Researcher: How does a small protein grip a surface that mixes greasy methionines and tyrosines with charged lysines and arginine? That is the problem posed by this YdhG-like domain-containing protein from Gammaproteobacteria.

The target is: MVDNKTQPTQNSVLDFVETIVHKQRKADALELLDIFADVTKQQAVLWGSIIGYGTYSYQTADKKTHQSMRTGFSPRKQNLALYIMVGFNEFEEKMQQLGKYKTGKSCLYINKLSDVDQQVLRELIQLSLDEMARRYPICVKQDV

The starting minibinder is: QSVEEMLEELREIAAENPSPEVQELLQEFEEVLSSGEEDEYLDKEEFAEDSLFMARFYAAMNQ

Co-folded model of the target and the binder:
Amino acid sequence: MVDNKTQPTQNSVLDFVETIVHKQRKADALELLDIFADVTKQQAVLWGSIIGYGTYSYQTADKKTHQSMRTGFSPRKQNLALYIMVGFNEFEEKMQQLGKYKTGKSCLYINKLSDVDQQVLRELIQLSLDEMARRYPICVKQDV
Amino acid sequence: QSVEEMLEELREIAAENPSPEVQELLQEFEEVLSSGEEDEYLDKEEFAEDSLFMARFYAAMNQ
Repeated sequence: MVDNKTQPTQNSVLDFVETIVHKQRKADALELLDIFADVTKQQAVLWGSIIGYGTYSYQTADKKTHQSMRTGFSPRKQNLALYIMVGFNEFEEKMQQLGKYKTGKSCLYINKLSDVDQQVLRELIQLSLDEMARRYPICVKQDV
Repeated sequence: QSVEEMLEELREIAAENPSPEVQELLQEFEEVLSSGEEDEYLDKEEFAEDSLFMARFYAAMNQ
């Protein structure tokens, strides 16, 4: 069950980023706000400590309505986590060009933004959104 | 929320939604816990939170 009951405004996102103590991570988070906004064309929404882009609604089998995000990032204690919901199997060439990172199943972890090629990162995010739309049309067809 | 409690929730999600994606998330999480290793990318609590977030996503999309 998705447990995201709070939908803070853009103001809450900037307030959250201002709380980051780690100087480099705060600067990177501010730059990631720009990168994700540019690529997604969506407004940032705070989900706990996750800055999400592309809010959509879906219904589970029990008829409850939930909300989620198509992609996003979270400034963490040790790194920056980027959420590539469809995983990385389709993007092997881009991952080889990206730089220094570690992945979990659907999360990309980087220590700092300068460890990766920002153009390649922008392309990866765009490709992930295209694949999200292809696999899960519900995430993009809310108001069409 | 302890890491152990998050693992039990992930196991419940995997039992109810046995998709390849959720099973891979569970396996990955269990491997991280059993390894005992830390590195510059890994905070076990944060990794657990990420795993649950993604498992909930995949469970919802695979229904």

Modeller: Every structure and outcome here comes from a computational model judging predicted interfaces, with nothing measured. Each step changes the binder and is compared with the reference, the best design so far.

Researcher: What comes of aspartate 39 to serine and phenylalanine 57 to tryptophan?

Modeller: The modelled interface improves, and both changes are kept. In helix 3, Trp57 still lies against target Met85, Met132 and Tyr136, while its indole adds a hydrogen bond to target Tyr56. That may outweigh losing the loop's salt bridge from Asp39 to target Lys102.

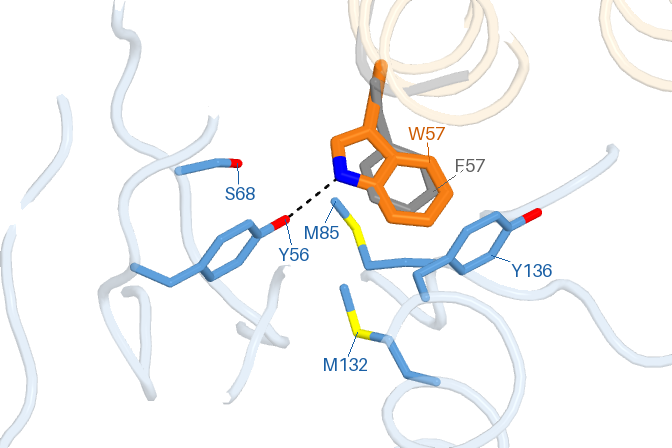
Phenylalanine 57 (old side chain, gray) to tryptophan (new, orange), with target Tyr56, Met85, Met132 and Tyr136 in blue. Throughout, dashed lines are the polar contacts of just the one model drawn; the text follows the consensus of the predictions, so the two can differ.

Researcher: And tyrosine 41 to phenylalanine, leucine 42 to valine and methionine 54 to glutamine?

Modeller: Predicted affinity decreases sharply. The binder's Tyr41 touches target Asn79, Lys100 to Lys102 and Tyr109 to Asn111, whereas Phe41 keeps only Tyr109. Val42 loses contact, Gln54 puts a polar group against target Met85, and the binder shifts. No single change can be blamed.

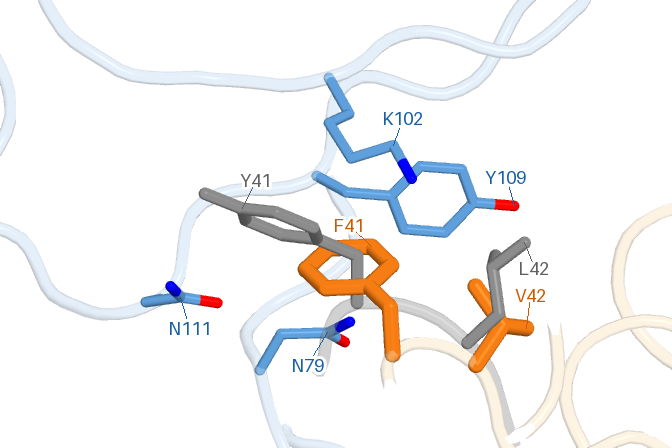
Tyrosine 41 to phenylalanine and leucine 42 to valine near target Tyr109, with the old binder overlaid on the new pose.

Researcher: What about asparagine 62 to methionine and glutamine 63 to tyrosine?

Modeller: That scores below the reference. At the binder's tail, Tyr63 meets target Ala61, but Met62 finds no lasting partner. Binder Phe53 also leaves target Met69, though the contacts offer no clear explanation.

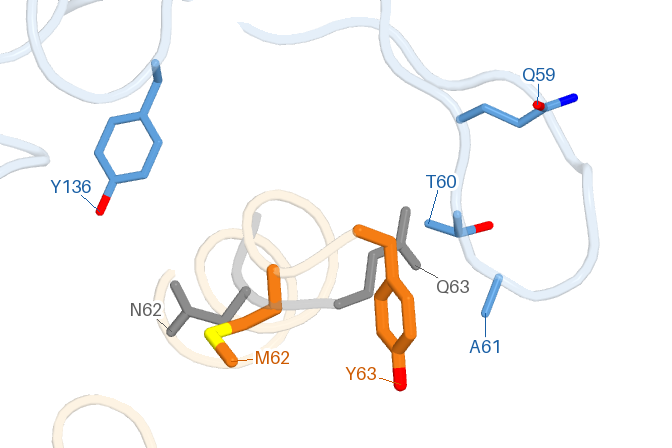
Asparagine 62 to methionine and glutamine 63 to tyrosine, near target Ala61 and Tyr136.

Researcher: Glutamate 40 to aspartate, glutamate 46 to alanine and phenylalanine 53 to valine?

Modeller: The modelled interface deteriorates greatly. Val53 loses the ring's contacts with target Met69, Tyr83 and Met85, and Ala46 hardly reaches target Arg76. A backbone hydrogen bond from Asp40 to target Asn79 apparently cannot compensate.

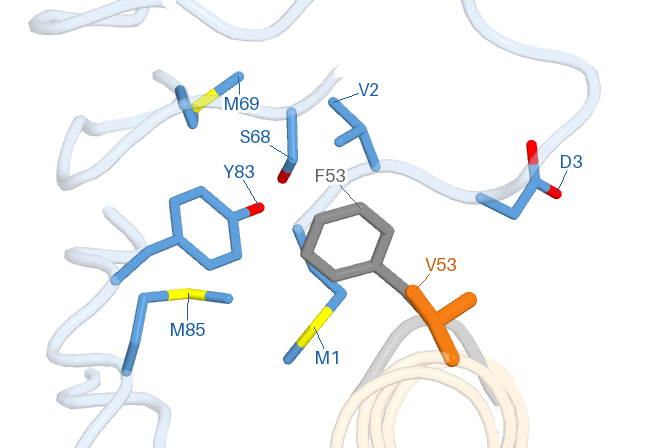
Phenylalanine 53 to valine, facing target Met69, Tyr83 and Met85.

Researcher: Suppose glutamate 40 to aspartate comes with leucine 42 to lysine and phenylalanine 47 to isoleucine?

Modeller: Predicted affinity decreases. The binder's Leu42 and Phe47 both cover target Tyr109; Lys42 leaves it and Ile47 only grazes it. Binder Tyr41 also loses its bond to target Asn79. Uncovering the target's ring is a plausible cost.

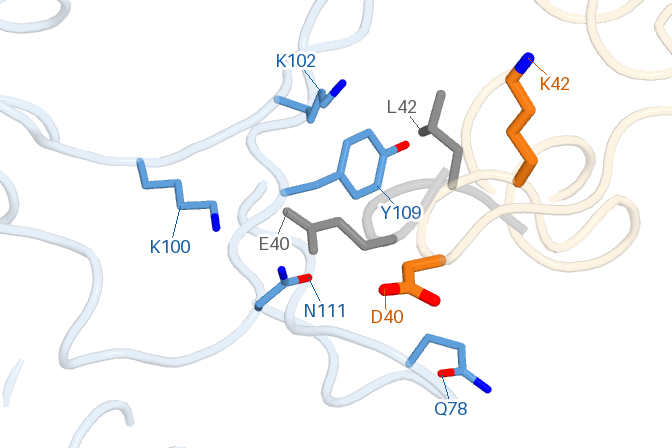
Glutamate 40 to aspartate and leucine 42 to lysine, near target Tyr109 and Asn111.

Researcher: How about glutamate 21 to aspartate, serine 35 to glutamine and serine 39 to aspartate?

Modeller: This scores above the reference and replaces it. Asp21 in helix 2 forms a salt bridge with target Lys105, and the restored Asp39 regains one with target Lys102. Gln35 has no stable contact, so charge pairing is the likelier reason.

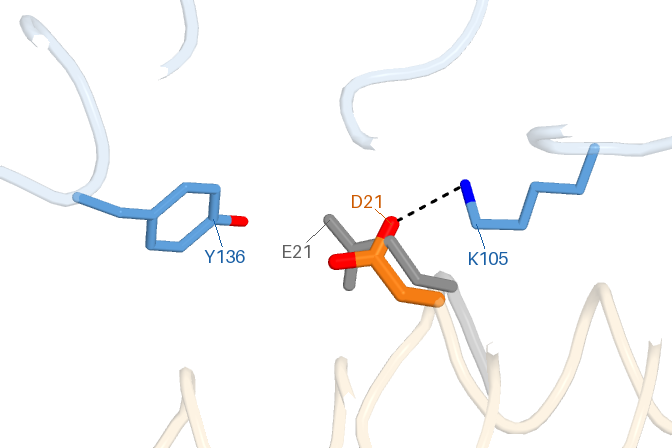
Glutamate 21 to aspartate, with target Lys105 and Tyr136.

Researcher: Phenylalanine 29 to leucine, leucine 42 to valine and aspartate 43 to threonine?

Modeller: Predicted affinity increases, and all three carry forward. Val42 stays against target Tyr109, while Leu29 and Thr43 make no lasting target contact. The benefit may be indirect: binder Glu46 gains a hydrogen bond to target Asn79, and binder Phe47 reaches target Gly104.

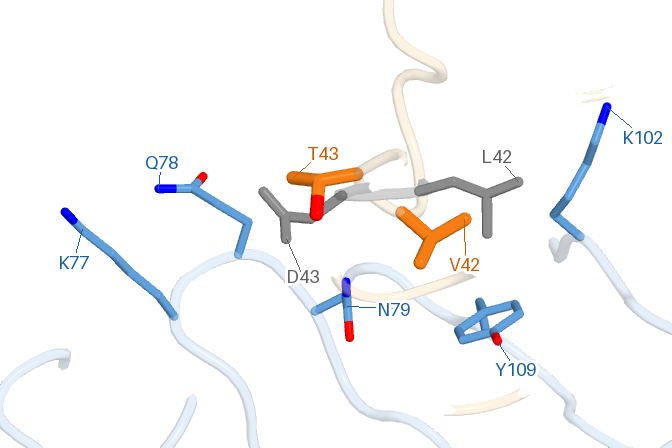
Leucine 42 to valine and aspartate 43 to threonine, near target Lys77, Asn79 and Tyr109.

Researcher: What happens with tyrosine 41 to glutamine and tryptophan 57 to phenylalanine?

Modeller: The modelled interface deteriorates. Gln41 adds hydrogen bonds to target Asn111 and the Tyr109 backbone but covers less surface, and Phe57 loses the bond to target Tyr56. New polar contacts seem not to repay those losses.

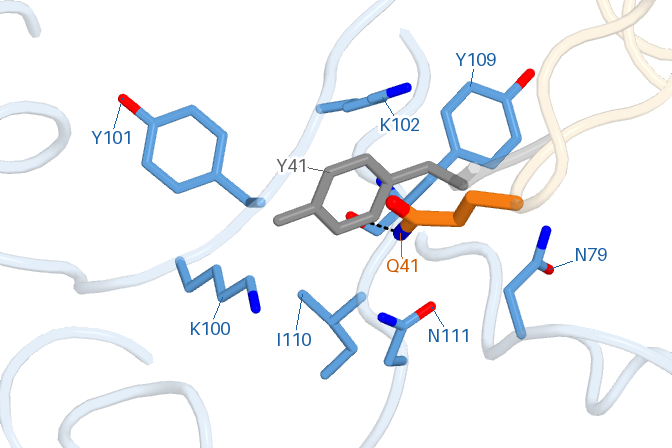
Tyrosine 41 to glutamine, among target Lys102, Tyr109 and Asn111.

Researcher: And leucine 25, aspartate 39 and aspartate 50, each to tryptophan?

Modeller: That scores far below the reference. Trp50 finds hydrophobic neighbours but gives up a salt bridge to target Arg76 and hydrogen bonds to target Tyr83 and Tyr109. Trp39 loses target Lys102, while Trp25 stays on target Lys105. The binder shifts, probably reflecting added bulk and lost charge.

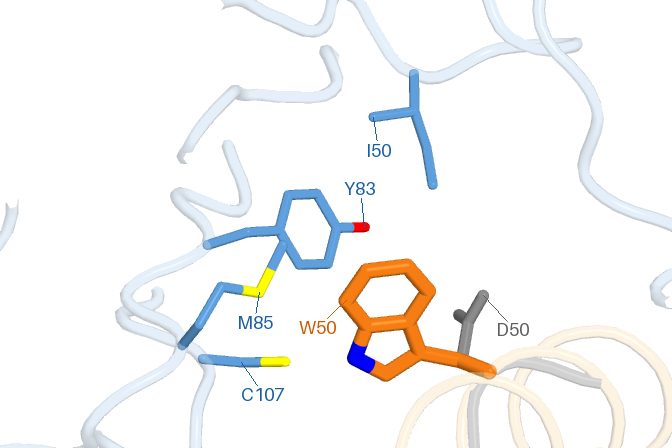
Aspartate 50 to tryptophan near target Ile50, Tyr83 and Met85, with the old binder overlaid on the new pose.

Researcher: Glutamate 40 to tyrosine, tyrosine 41 to aspartate and alanine 60 to arginine?

Modeller: Predicted affinity decreases. Tyr40 takes over several of Tyr41's partners, though not target Tyr109 or Ile110, and binder Asp39 loses its salt bridge. Arg60 adds contact with target Asn4. A ring one position earlier seems an incomplete substitute.

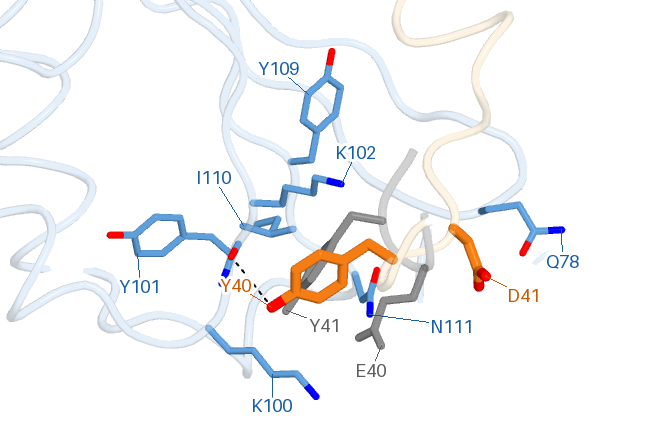
Glutamate 40 to tyrosine and tyrosine 41 to aspartate, near target Tyr101, Lys102 and Tyr109.

Researcher: What of glutamate 28 to glutamine and methionine 54 to isoleucine?

Modeller: It scores about level with the reference, which stays. Gln28 preserves the hydrogen bond to target Lys105's backbone, which needs no charge, and Ile54 remains hydrophobic against target Met85. Similar chemistry probably explains the tie.

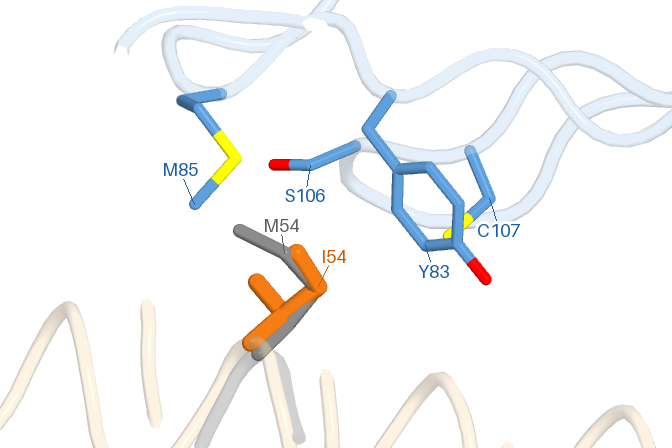
Methionine 54 to isoleucine, beside target Met85, Ser106 and Cys107.

Researcher: Phenylalanine 53 to glutamate, tryptophan 57 to methionine and tyrosine 58 to valine?

Modeller: The modelled interface deteriorates severely. Glu53 trades its packing for a hydrogen bond to target Thr6, Met57 leaves target Met132 and Tyr136, and Val58 loses the bonds to target Met85 and Ser106. Stripping these rings from helix 3 likely spoils its fit.

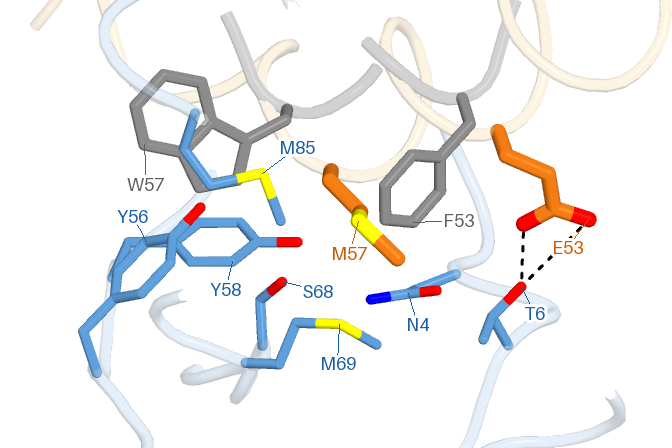
Phenylalanine 53 to glutamate and tryptophan 57 to methionine, near target Thr6, Tyr56 and Met85.

Researcher: How do glutamate 46 to aspartate, phenylalanine 47 to threonine and glutamine 63 to leucine fare?

Modeller: Together they score below the reference. Asp46 gains a salt bridge to target Arg76 and Leu63 meets target Thr60, but the small Thr47 surrenders the packing against target Gly104 and Tyr109, which may matter more.

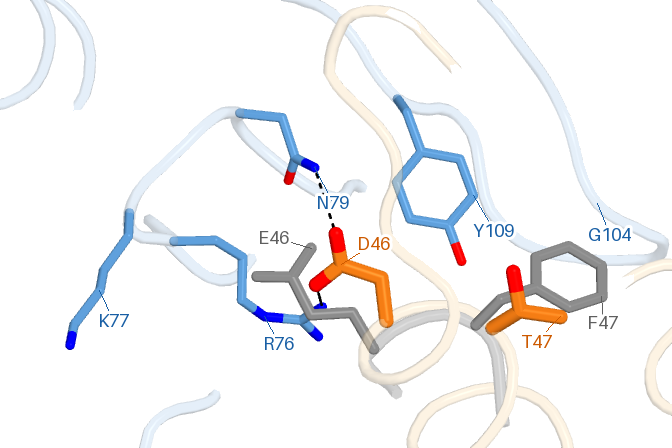
Glutamate 46 to aspartate and phenylalanine 47 to threonine, near target Arg76, Gly104 and Tyr109.

Researcher: Glutamate 46 to tyrosine, methionine 54 to tyrosine and arginine 56 to methionine?

Modeller: Predicted affinity decreases steeply. Tyr46 loses the bond to target Asn79, Tyr54 leaves target Met85 for Lys105, and Met56 has no steady partner. Helix 2 loses contacts around that lysine, perhaps crowded by the new ring.

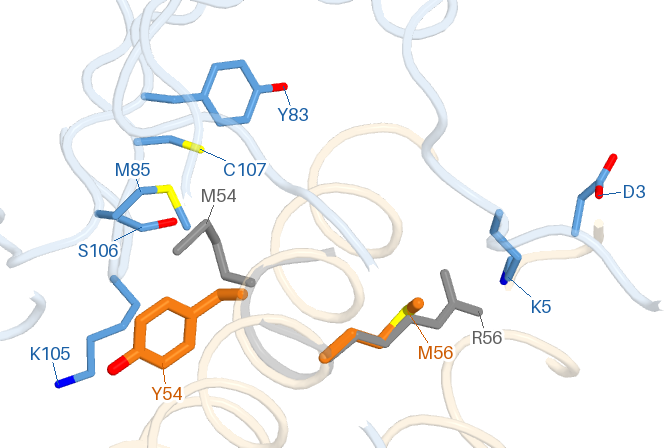
Methionine 54 to tyrosine and arginine 56 to methionine, near target Asp3, Met85 and Lys105.

Researcher: And leucine 25 to methionine, glutamate 40 to leucine and arginine 56 to proline?

Modeller: This step scores far below the reference. The contacts do not explain it, since Met25 and Leu40 keep the old partners and Arg56 has little to lose. Proline lacks a backbone hydrogen bond donor and may disrupt helix 3.

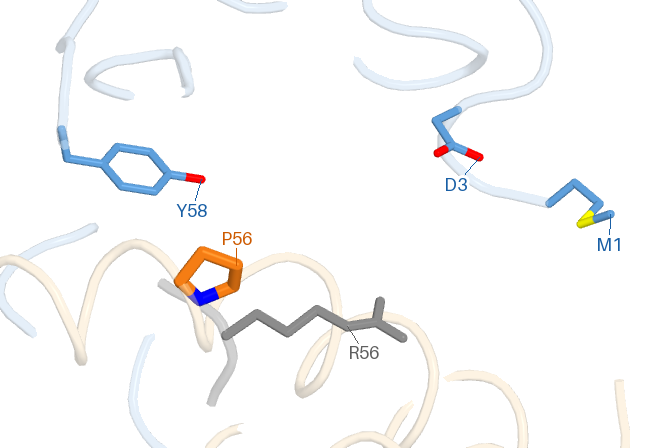
Arginine 56 to proline, with target Met1, Asp3 and Tyr58.

Researcher: Glutamate 24 to proline, aspartate 39 to serine and tyrosine 58 to arginine?

Modeller: The modelled interface deteriorates. Binder positions 21, 24 and 39 lose their salt bridges to target Lys105 and Lys102. Arg58 bonds to the backbone of target Lys105 instead of Met85, bringing positive charge to a patch that probably prefers acids.

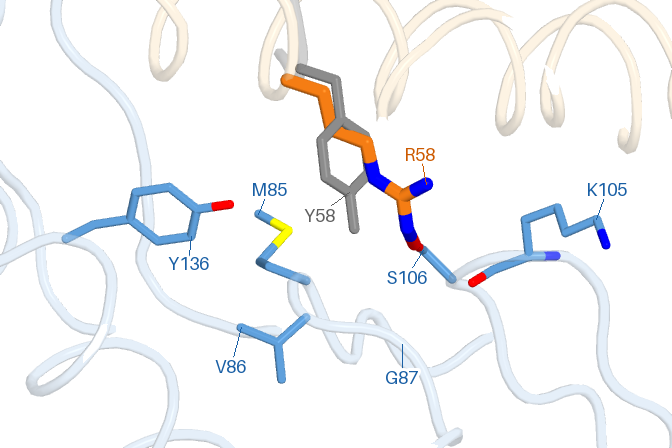
Tyrosine 58 to arginine, beside target Met85, Lys105 and Ser106.

Researcher: What about aspartate 39 to tyrosine, valine 42 to phenylalanine and phenylalanine 47 to valine?

Modeller: There is a large decrease in predicted affinity. The binder repositions, with Phe42 against target Phe16 and Ser49. Tyr39 loses target Lys102 and Val47 loses target Gly104 and Tyr109, suggesting that the old residues help hold the binder in place.

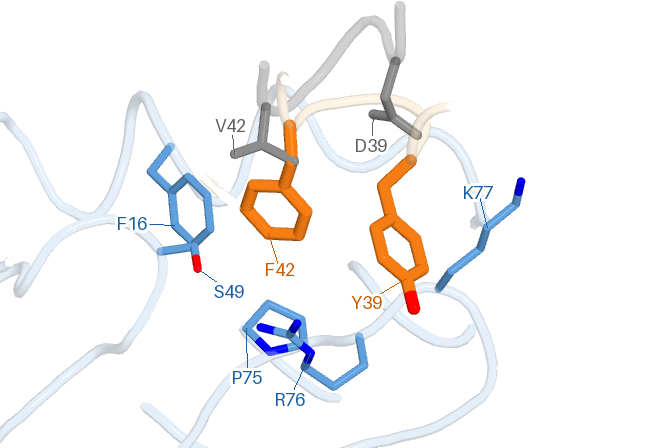
Aspartate 39 to tyrosine and valine 42 to phenylalanine near target Phe16 and Arg76, with the old binder overlaid on the new pose.

Researcher: Glutamate 24 to proline, aspartate 50 to glutamine and phenylalanine 53 to isoleucine?

Modeller: That scores far below the reference. The binder cannot be placed reliably, so its new contacts are unknown. Removing the acids that pair with target Lys105 and Arg76 could contribute, as could proline in helix 2.

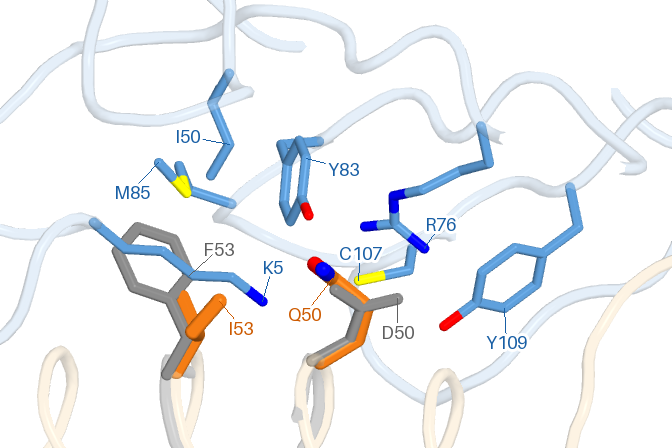
Aspartate 50 to glutamine and phenylalanine 53 to isoleucine, overlaid on the earlier pose near target Arg76 and Tyr83.

Researcher: And glutamate 40 to valine, phenylalanine 47 to arginine and phenylalanine 53 to isoleucine?

Modeller: Predicted affinity is essentially unchanged, so the reference stands. Val40 still only brushes target Asn111. Arg47 keeps contact with target Tyr109 and bonds to the Thr103 backbone, despite the nearby positive Lys102. Ile53 leaves target Tyr83 and Met85 for Val2, a loss perhaps offset by binder Glu46's new salt bridge to target Arg76.

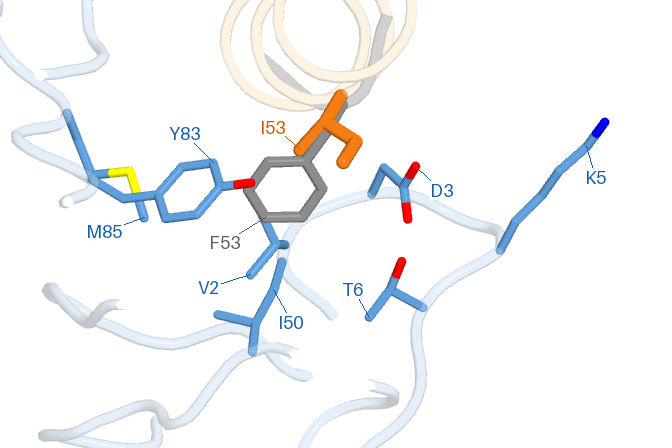
Phenylalanine 53 to isoleucine, with target Val2, Tyr83 and Met85.

Researcher: Which design is best overall?

Modeller: The one from step seven, which scores far above the start and has a confidently predicted interface. It carries Asp21, Leu29, Gln35, Val42, Thr43 and Trp57.

Its sequence is: QSVEEMLEELREIAAENPSPDVQELLQELEEVLSQGEEDEYVTKEEFAEDSLFMARWYAAMNQ

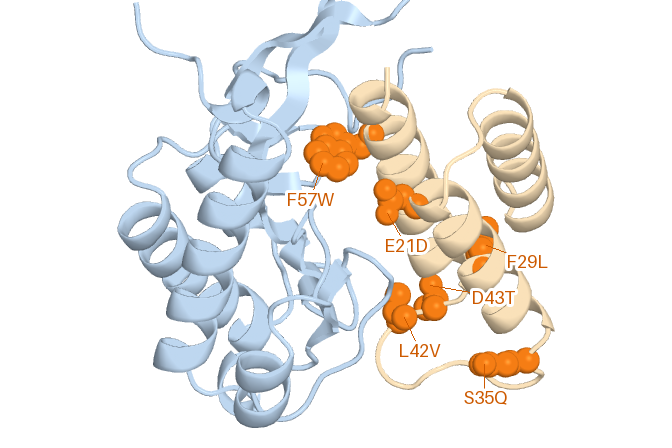
The final complex, with the target pale blue, the binder pale orange and side chains that differ from the start as orange spheres.

Researcher: So what does this target want from a binder?

Modeller: The changes come in groups, so individual roles are inferred. The predictions favor acids facing the target's positive residues: binder Asp21 and Glu24 at Lys105, binder Asp39 at Lys102, and binder Asp50 at Arg76, where it also bonds to target Tyr83 and Tyr109.

They also favor tyrosine at binder position 41, with an aliphatic residue at 42 and a large side chain at 47 covering target Tyr109. Around target Met85, they favor the binder's Phe53, methionine or isoleucine at 54, and Trp57 and Tyr58, rings that both pack and hydrogen bond. Isoleucine at 53 is tolerated in one combination.

They argue against proline in the helices, bulky rings replacing the paired acids, and small side chains where the binder's aromatics cover the target.